A minibinder against elongation factor 1-beta

The target is elongation factor 1-beta from the TACK group, possibly a single domain of it.

Target sequence: MGKIGMVFRAILDGERKAIDIVKELKEKLGGLEVEVADYREEPIGFGVSQLMIFLVGPDNEDVSDRVEQILGETKGISSFELDRISRI

Starting binder: NEEEEKISLEEFKRDAKIFARYAIGRFSERLIRNIFELFYKIYKKRLKSPKAKKELKEIALKFLKEVMEEKREYEKKRRKLQ

Co-folded model of the target and the binder:
Amino acid sequence: MGKIGMVFRAILDGERKAIDIVKELKEKLGGLEVEVADYREEPIGFGVSQLMIFLVGPDNEDVSDRVEQILGETKGISSFELDRISRI
Amino acid sequence: NEEEEKISLEEFKRDAKIFARYAIGRFSERLIRNIFELFYKIYKKRLKSPKAKKELKEIALKFLKEVMEEKREYEKKRRKLQ
């Protein structure tokens, strides 16, 4: 019934292209009914960049916890934090 | 050589200051720390001499401390204006 939008701010270490990271995320998150609705990359220096990731998925805490676990396991993502969450 | 490593250390200082101005109003303390660790690792790979690497570490720790202090002061001022 309800869905939530989540915006994550990820810091990329430059070892992988954002496109490749997002492709991997789409594959892993698809099994949770979580869509990568959009993403934006902004360079911040030294081959390091910020990747804003816009997700839409079920309003389910177990799914949200799994999303964060997947982000934390993704090579090329040095760190991340939830920037914004909203019901839609 | 020693002159090239000295130039790299000055570039790190300059880039750290630029990043700090960008980051204080934008990133959390946790992200700022993590990004500084990345910058430090990148510059460390460019240095060969142990002396230069030790100097980079001292500079990085000093700048991180200063940036965190500035971040905390920024947040304190922001709360007062609210």

Nothing here is measured in an experiment; all structures and binding effects are computed predictions.

1. The binder's Tyr22 hydrogen-bonds to target Glu42 and rests against both it and Ile44. How does phenylalanine in place of Tyr22 affect binding? Predicted strength is about the same, so the starting design remains the current lead. The ring keeps both packing partners, while binder Arg26 gains a salt bridge to target Glu42 and binder Leu31 reaches target Ile11. These gains may offset the lost hydrogen bond.

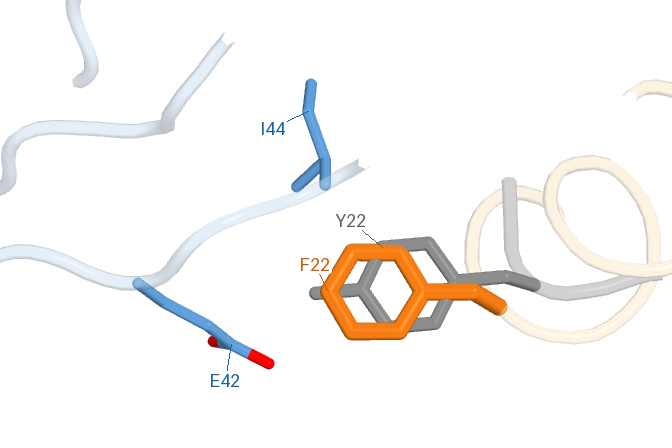
Phenylalanine (orange) in place of binder Tyr22 (gray), with target Glu42 and Ile44 in blue. In every panel, a dashed line is a polar contact in that particular model; the discussion ignores those that don't recur across predictions.

2. Binder Arg30 forms a salt bridge with target Glu81 and a hydrogen bond to the target's Phe80 backbone, while binder Ile35 touches target Ile11 and Ile44. Are serine in place of Arg30 and leucine in place of Ile35 beneficial together? No, they are predicted to be very detrimental, and no reliable binding arrangement emerges. Serine lacks arginine's reach and charge, and leucine branches differently from isoleucine, so either mutation could be responsible.

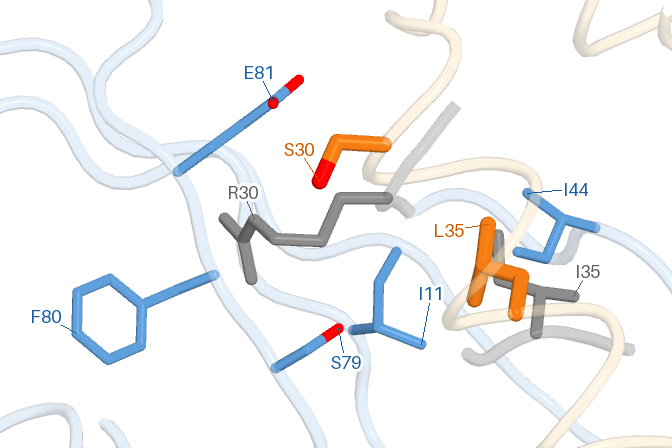
Serine in place of binder Arg30 and leucine in place of Ile35, with target Ile11, Ile44, Ser79, Phe80 and Glu81.

3. Binder Asp15 lies against target Phe46, and binder Asn34 against target Ser79. Does the binder attach better with glutamate in place of Asp15 and aspartate in place of Asn34? Yes, it is predicted to, and this variant becomes the current lead. Both contacts persist, and Asp34 adds a hydrogen bond to Ser79. A carboxylate is a good partner for a serine hydroxyl, which may explain the gain, though neither mutation is tested alone.

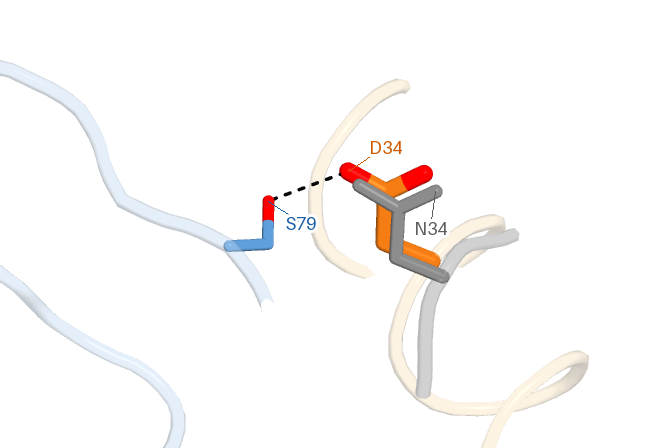
Aspartate in place of binder Asn34, with target Ser79.

4. Binder Glu15 touches target Phe46, and binder Arg26 pairs with target Glu42 close to the target's positive Arg9. With phenylalanine in place of Glu15 and lysine in place of Arg26, binding falls behind the current lead: true or false? False; modelled binding is about equal, and the lead stays. Lys26 keeps the same attraction and repulsion, while Phe15 spreads over target Ile44, Gly45 and Phe46. Binder Phe19 and Phe39 gain contact with Ile44 as Tyr22 loses it, but the added packing brings no evident net benefit.

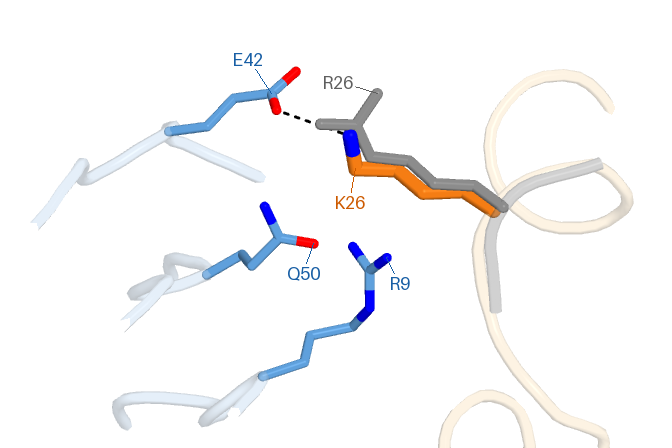
Lysine in place of binder Arg26, with target Arg9, Glu42 and Gln50.

5. Tyr43, in the binder's second helix, leans on target Phe46. What does leucine in place of Tyr43 do to binding? Predicted strength increases, and the mutation joins the current lead. Leu43 still meets Phe46, and binder Phe19 now reaches target Ile44. A smaller nonpolar side chain may let the helices settle more comfortably around this hydrophobic stretch.

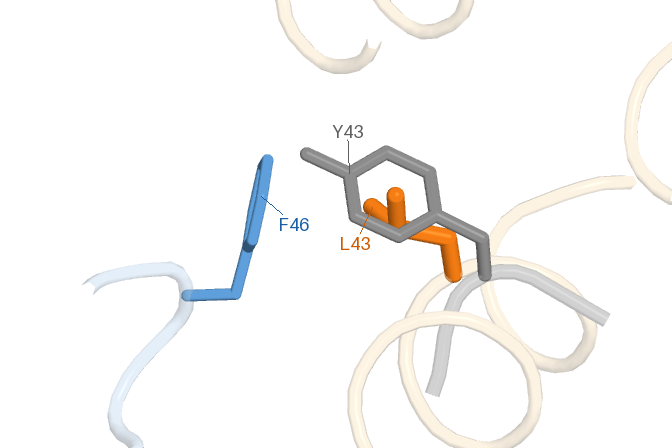
Leucine in place of binder Tyr43, with target Phe46.

6. Binder Leu38 contacts target Asp13 and Val48, and binder Leu43 contacts target Phe46. Can tryptophan in place of both Leu38 and Leu43 be regarded as beneficial? No, the computed effect is severely detrimental, and the binder cannot be placed with confidence. The bulky rings probably crowd the interface, although their separate effects are unknown.

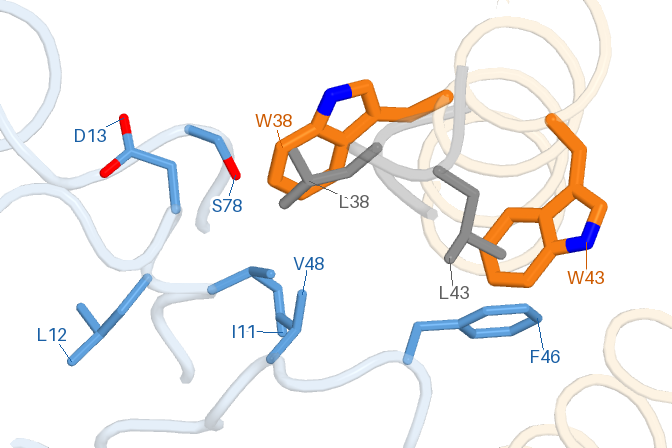
Tryptophan in place of binder Leu38 and Leu43, with target Ile11, Leu12, Asp13, Phe46, Val48 and Ser78.

7. In the current lead, Tyr22 hydrogen-bonds to target Glu42. Does phenylalanine in place of Tyr22 make this binder attach better? No, it is expected to attach about as before, and the mutation is not kept. Phe22 rests against Glu42 without the bond, again suggesting that the hydroxyl adds little.

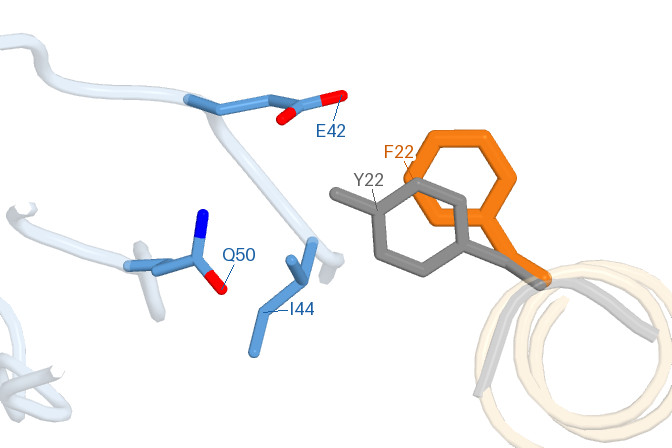
Phenylalanine in place of binder Tyr22, with target Glu42, Ile44 and Gln50.

8. Ser28, in the loop between the binder's first two helices, hydrogen-bonds to target Glu81. Is it true that tyrosine in place of Ser28 weakens binding? True; the variant is predicted to bind far less well. The binder sits differently, and Tyr28 finds no lasting partner on the target. A large ring probably cannot fit where serine makes its short-range bond.

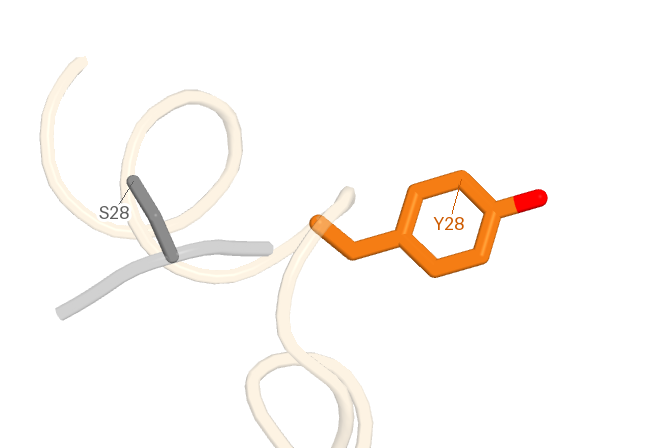
Tyrosine in place of binder Ser28, with the old binder overlaid on the new pose and no target residue near enough to draw.

9. Binder Phe12 rests on target Phe46, while binder Ile42 only grazes target Asp13, Phe46 and Val48. What is the impact of leucine in place of Phe12 and tryptophan in place of Ile42? Predicted binding strength drops sharply. Both new residues touch Phe46, Trp42 also meets target Gly47, and binder Leu38 gains target Ser78. However, binder Glu11 and Phe19 lose target Phe46 and Ile44, respectively. The pair may dislodge the first helix, but neither mutation can be singled out.

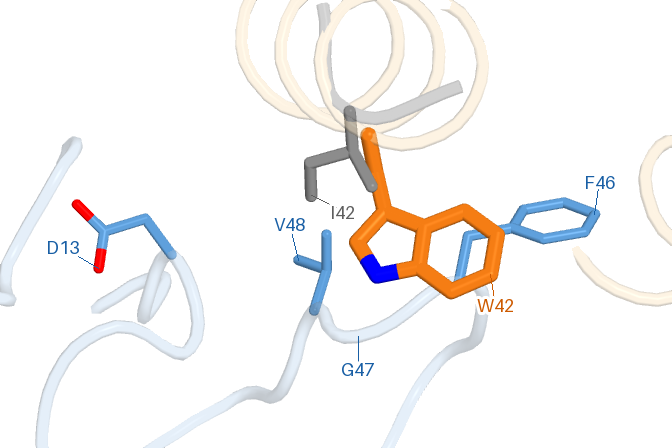
Tryptophan in place of binder Ile42, with target Asp13, Phe46, Gly47 and Val48.

10. Binder Phe39 nestles against target Gly45, Phe46 and Val48. Does tyrosine in place of Phe39 help engage the target? No, it is inconsequential in the prediction, and phenylalanine stays. Tyr39 keeps those contacts and adds a hydrogen bond to the target's Ile44 backbone. That bond may merely repay the cost of stripping water from the hydroxyl.

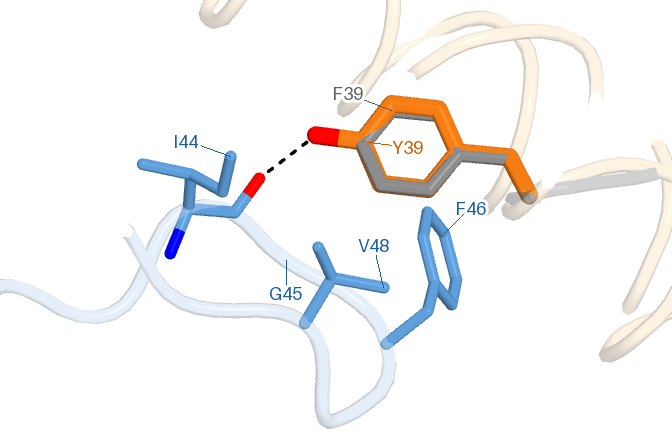
Tyrosine in place of binder Phe39, with target Ile44, Gly45, Phe46 and Val48.

11. Leu31, early in the binder's second helix, lies across target strand residues Arg9, Ser79 and Glu81. Is attachment better with valine in place of Leu31? No, the variant is modelled as attaching less well. Val31 touches target Ile11 and Glu81 but loses Arg9 and Ser79, while binder Phe39 gains target Ile44. Valine seems too short to span this patch.

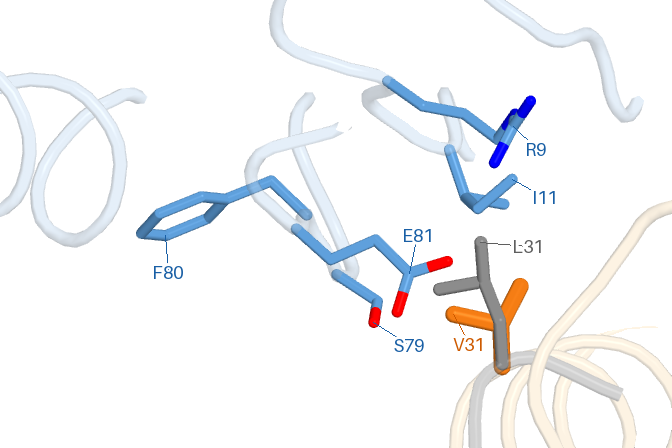
Valine in place of binder Leu31, with target Arg9, Ile11, Ser79, Phe80 and Glu81.

12. Binder Ile35 sits against target Ile11 and Ile44. With valine in place of Ile35, the binder no longer matches the current lead: true or false? False in the sense of falling short; it is predicted to bind better and takes over as the current lead. Val35 keeps both partners. Binder Tyr22 switches its hydrogen bond from target Glu42 to Gln50, binder Arg26 gains a backbone hydrogen bond to target Arg9, and binder Phe27 reaches target Ile11. Trimming one carbon may let the binder's loop draw closer.

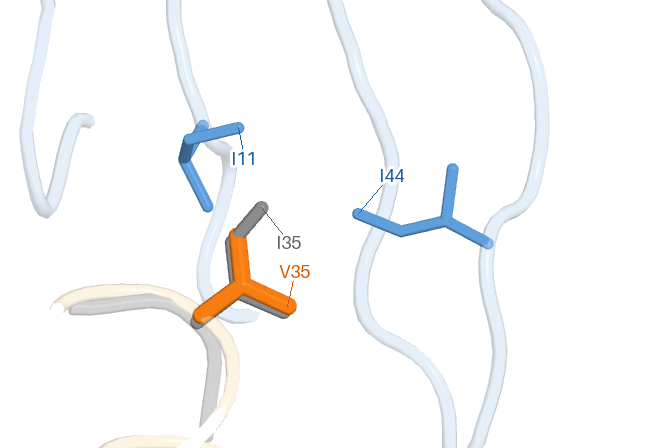
Valine in place of binder Ile35, with target Ile11 and Ile44.

13. Binder Leu31 now contacts target Arg9, Ile11, Ser79, Phe80 and Glu81. How does lysine in place of Leu31 change binding? Computed strength falls steeply, with no dependable placement on the target. Lysine would probably bury a positive charge beside Ile11 and the like-charged Arg9, a cost that Glu81 apparently cannot offset.

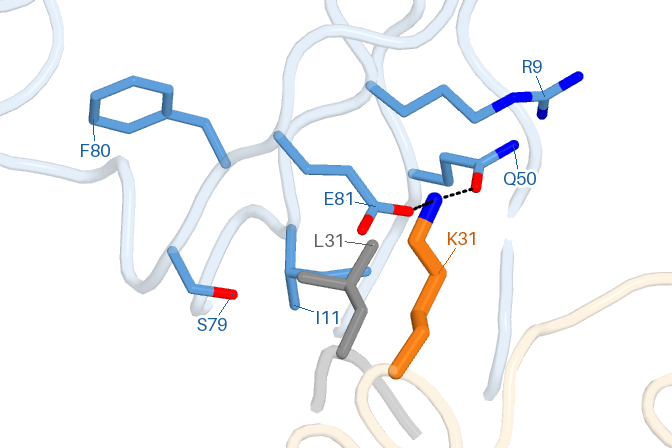
Lysine in place of binder Leu31, with target Arg9, Ile11, Gln50, Ser79, Phe80 and Glu81.

14. Phe12, in the binder's first helix, touches target Phe46. Is methionine in place of Phe12 beneficial? No, it makes little predicted difference and is not adopted. Met12 only brushes Phe46, which suggests that this ring-to-ring contact is dispensable.

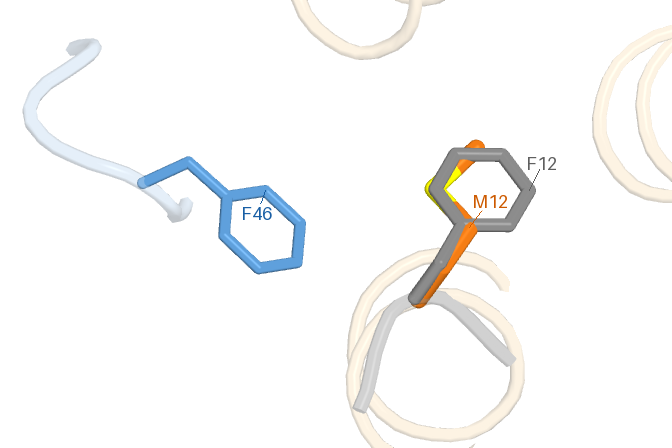
Methionine in place of binder Phe12, with target Phe46.

15. Binder Ala20 has no persistent target contact, while binder Tyr22 touches and hydrogen-bonds to target Gln50. Does the binder hold on better with lysine in place of Ala20 and phenylalanine in place of Tyr22? No, expected attachment is much as before, and the current lead stands. Lys20 likewise finds no stable partner, and Phe22 lies against target Glu42, Ile44 and Gln50. Ring packing again appears sufficient.

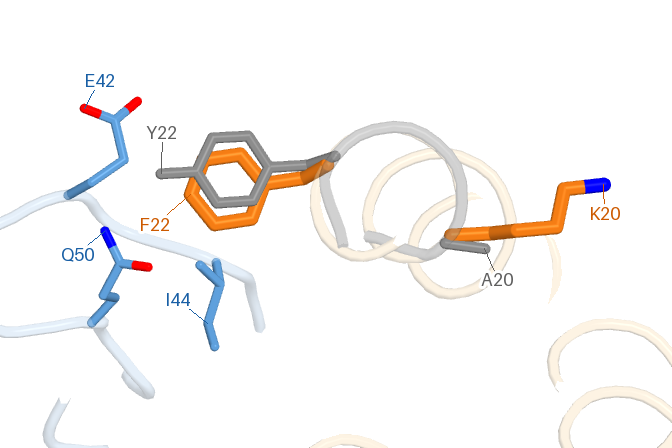
Lysine in place of binder Ala20 and phenylalanine in place of Tyr22, with target Glu42, Ile44 and Gln50.

16. Binder Leu31 covers target Arg9, Ile11 and Ser79 through Glu81, and binder Leu43 meets target Phe46. Is it true that binding suffers with tyrosine in place of Leu31 and aspartate in place of Leu43? True; predicted binding is far weaker. Tyr31 contacts target Arg9, Ala10, Ile11, Phe80 and Glu81 and hydrogen-bonds to Gln50, but binder Tyr22, Arg26 and Phe27 lose the contacts they gained with Val35. Asp43 still touches Phe46. The larger ring may displace the loop, the carboxylate may suit Phe46 poorly, or both.

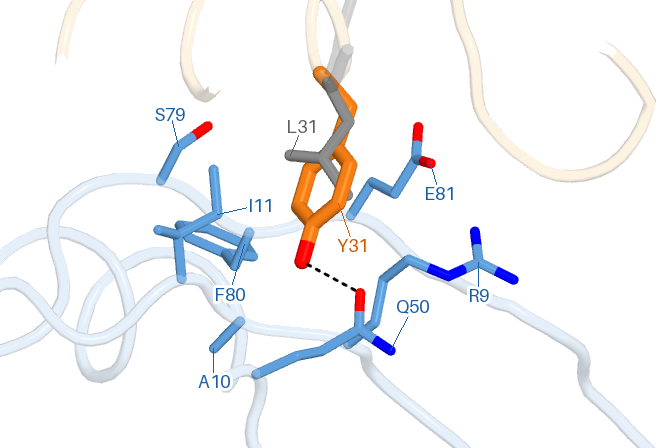
Tyrosine in place of binder Leu31, with target Arg9, Ala10, Ile11, Gln50, Ser79, Phe80 and Glu81.

The best design overall is variant 12, with glutamate in place of Asp15, aspartate in place of Asn34, valine in place of Ile35 and leucine in place of Tyr43. It is predicted to bind far better than the starting design, through a confidently modelled interface.

Final binder: NEEEEKISLEEFKREAKIFARYAIGRFSERLIRDVFELFYKILKKRLKSPKAKKELKEIALKFLKEVMEEKREYEKKRRKLQ

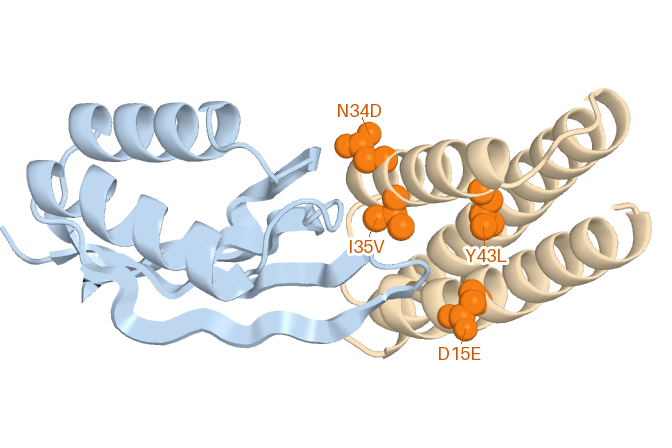
The final complex, with the target pale blue, the binder pale orange and the side chains that differ from the start as orange spheres.

What does this target want from a binder? The predictions favor a closely fitted nonpolar face along the binder's second helix. Leucine at 31 spans the target strands around Arg9, Ile11 and Glu81, valine at 35 meets target Ile11 and Ile44, and leucine at 38 lies against target Asp13 and Val48. Phenylalanine or tyrosine at binder position 39 and leucine at 43 cover the region around target Phe46, which the first helix also touches.

Beside this face, the favored design holds target Ser79, the Phe80 backbone and Glu81 through the binder's small polar Ser28, positive Arg30 and acidic Asp34, though the last two are only varied alongside other mutations. Binder position 22 accepts tyrosine or phenylalanine, and position 12 phenylalanine or methionine.

The predictions argue against shortening binder Leu31 to valine, charging it with lysine, or putting tyrosine at 28. Paired mutations also cast suspicion on serine at 30, tyrosine at 31, leucine at 35, aspartate at 43 and tryptophan at 38, 42 or 43. Extra contacts alone do not ensure better predicted binding, and both single mutations that help make a side chain smaller.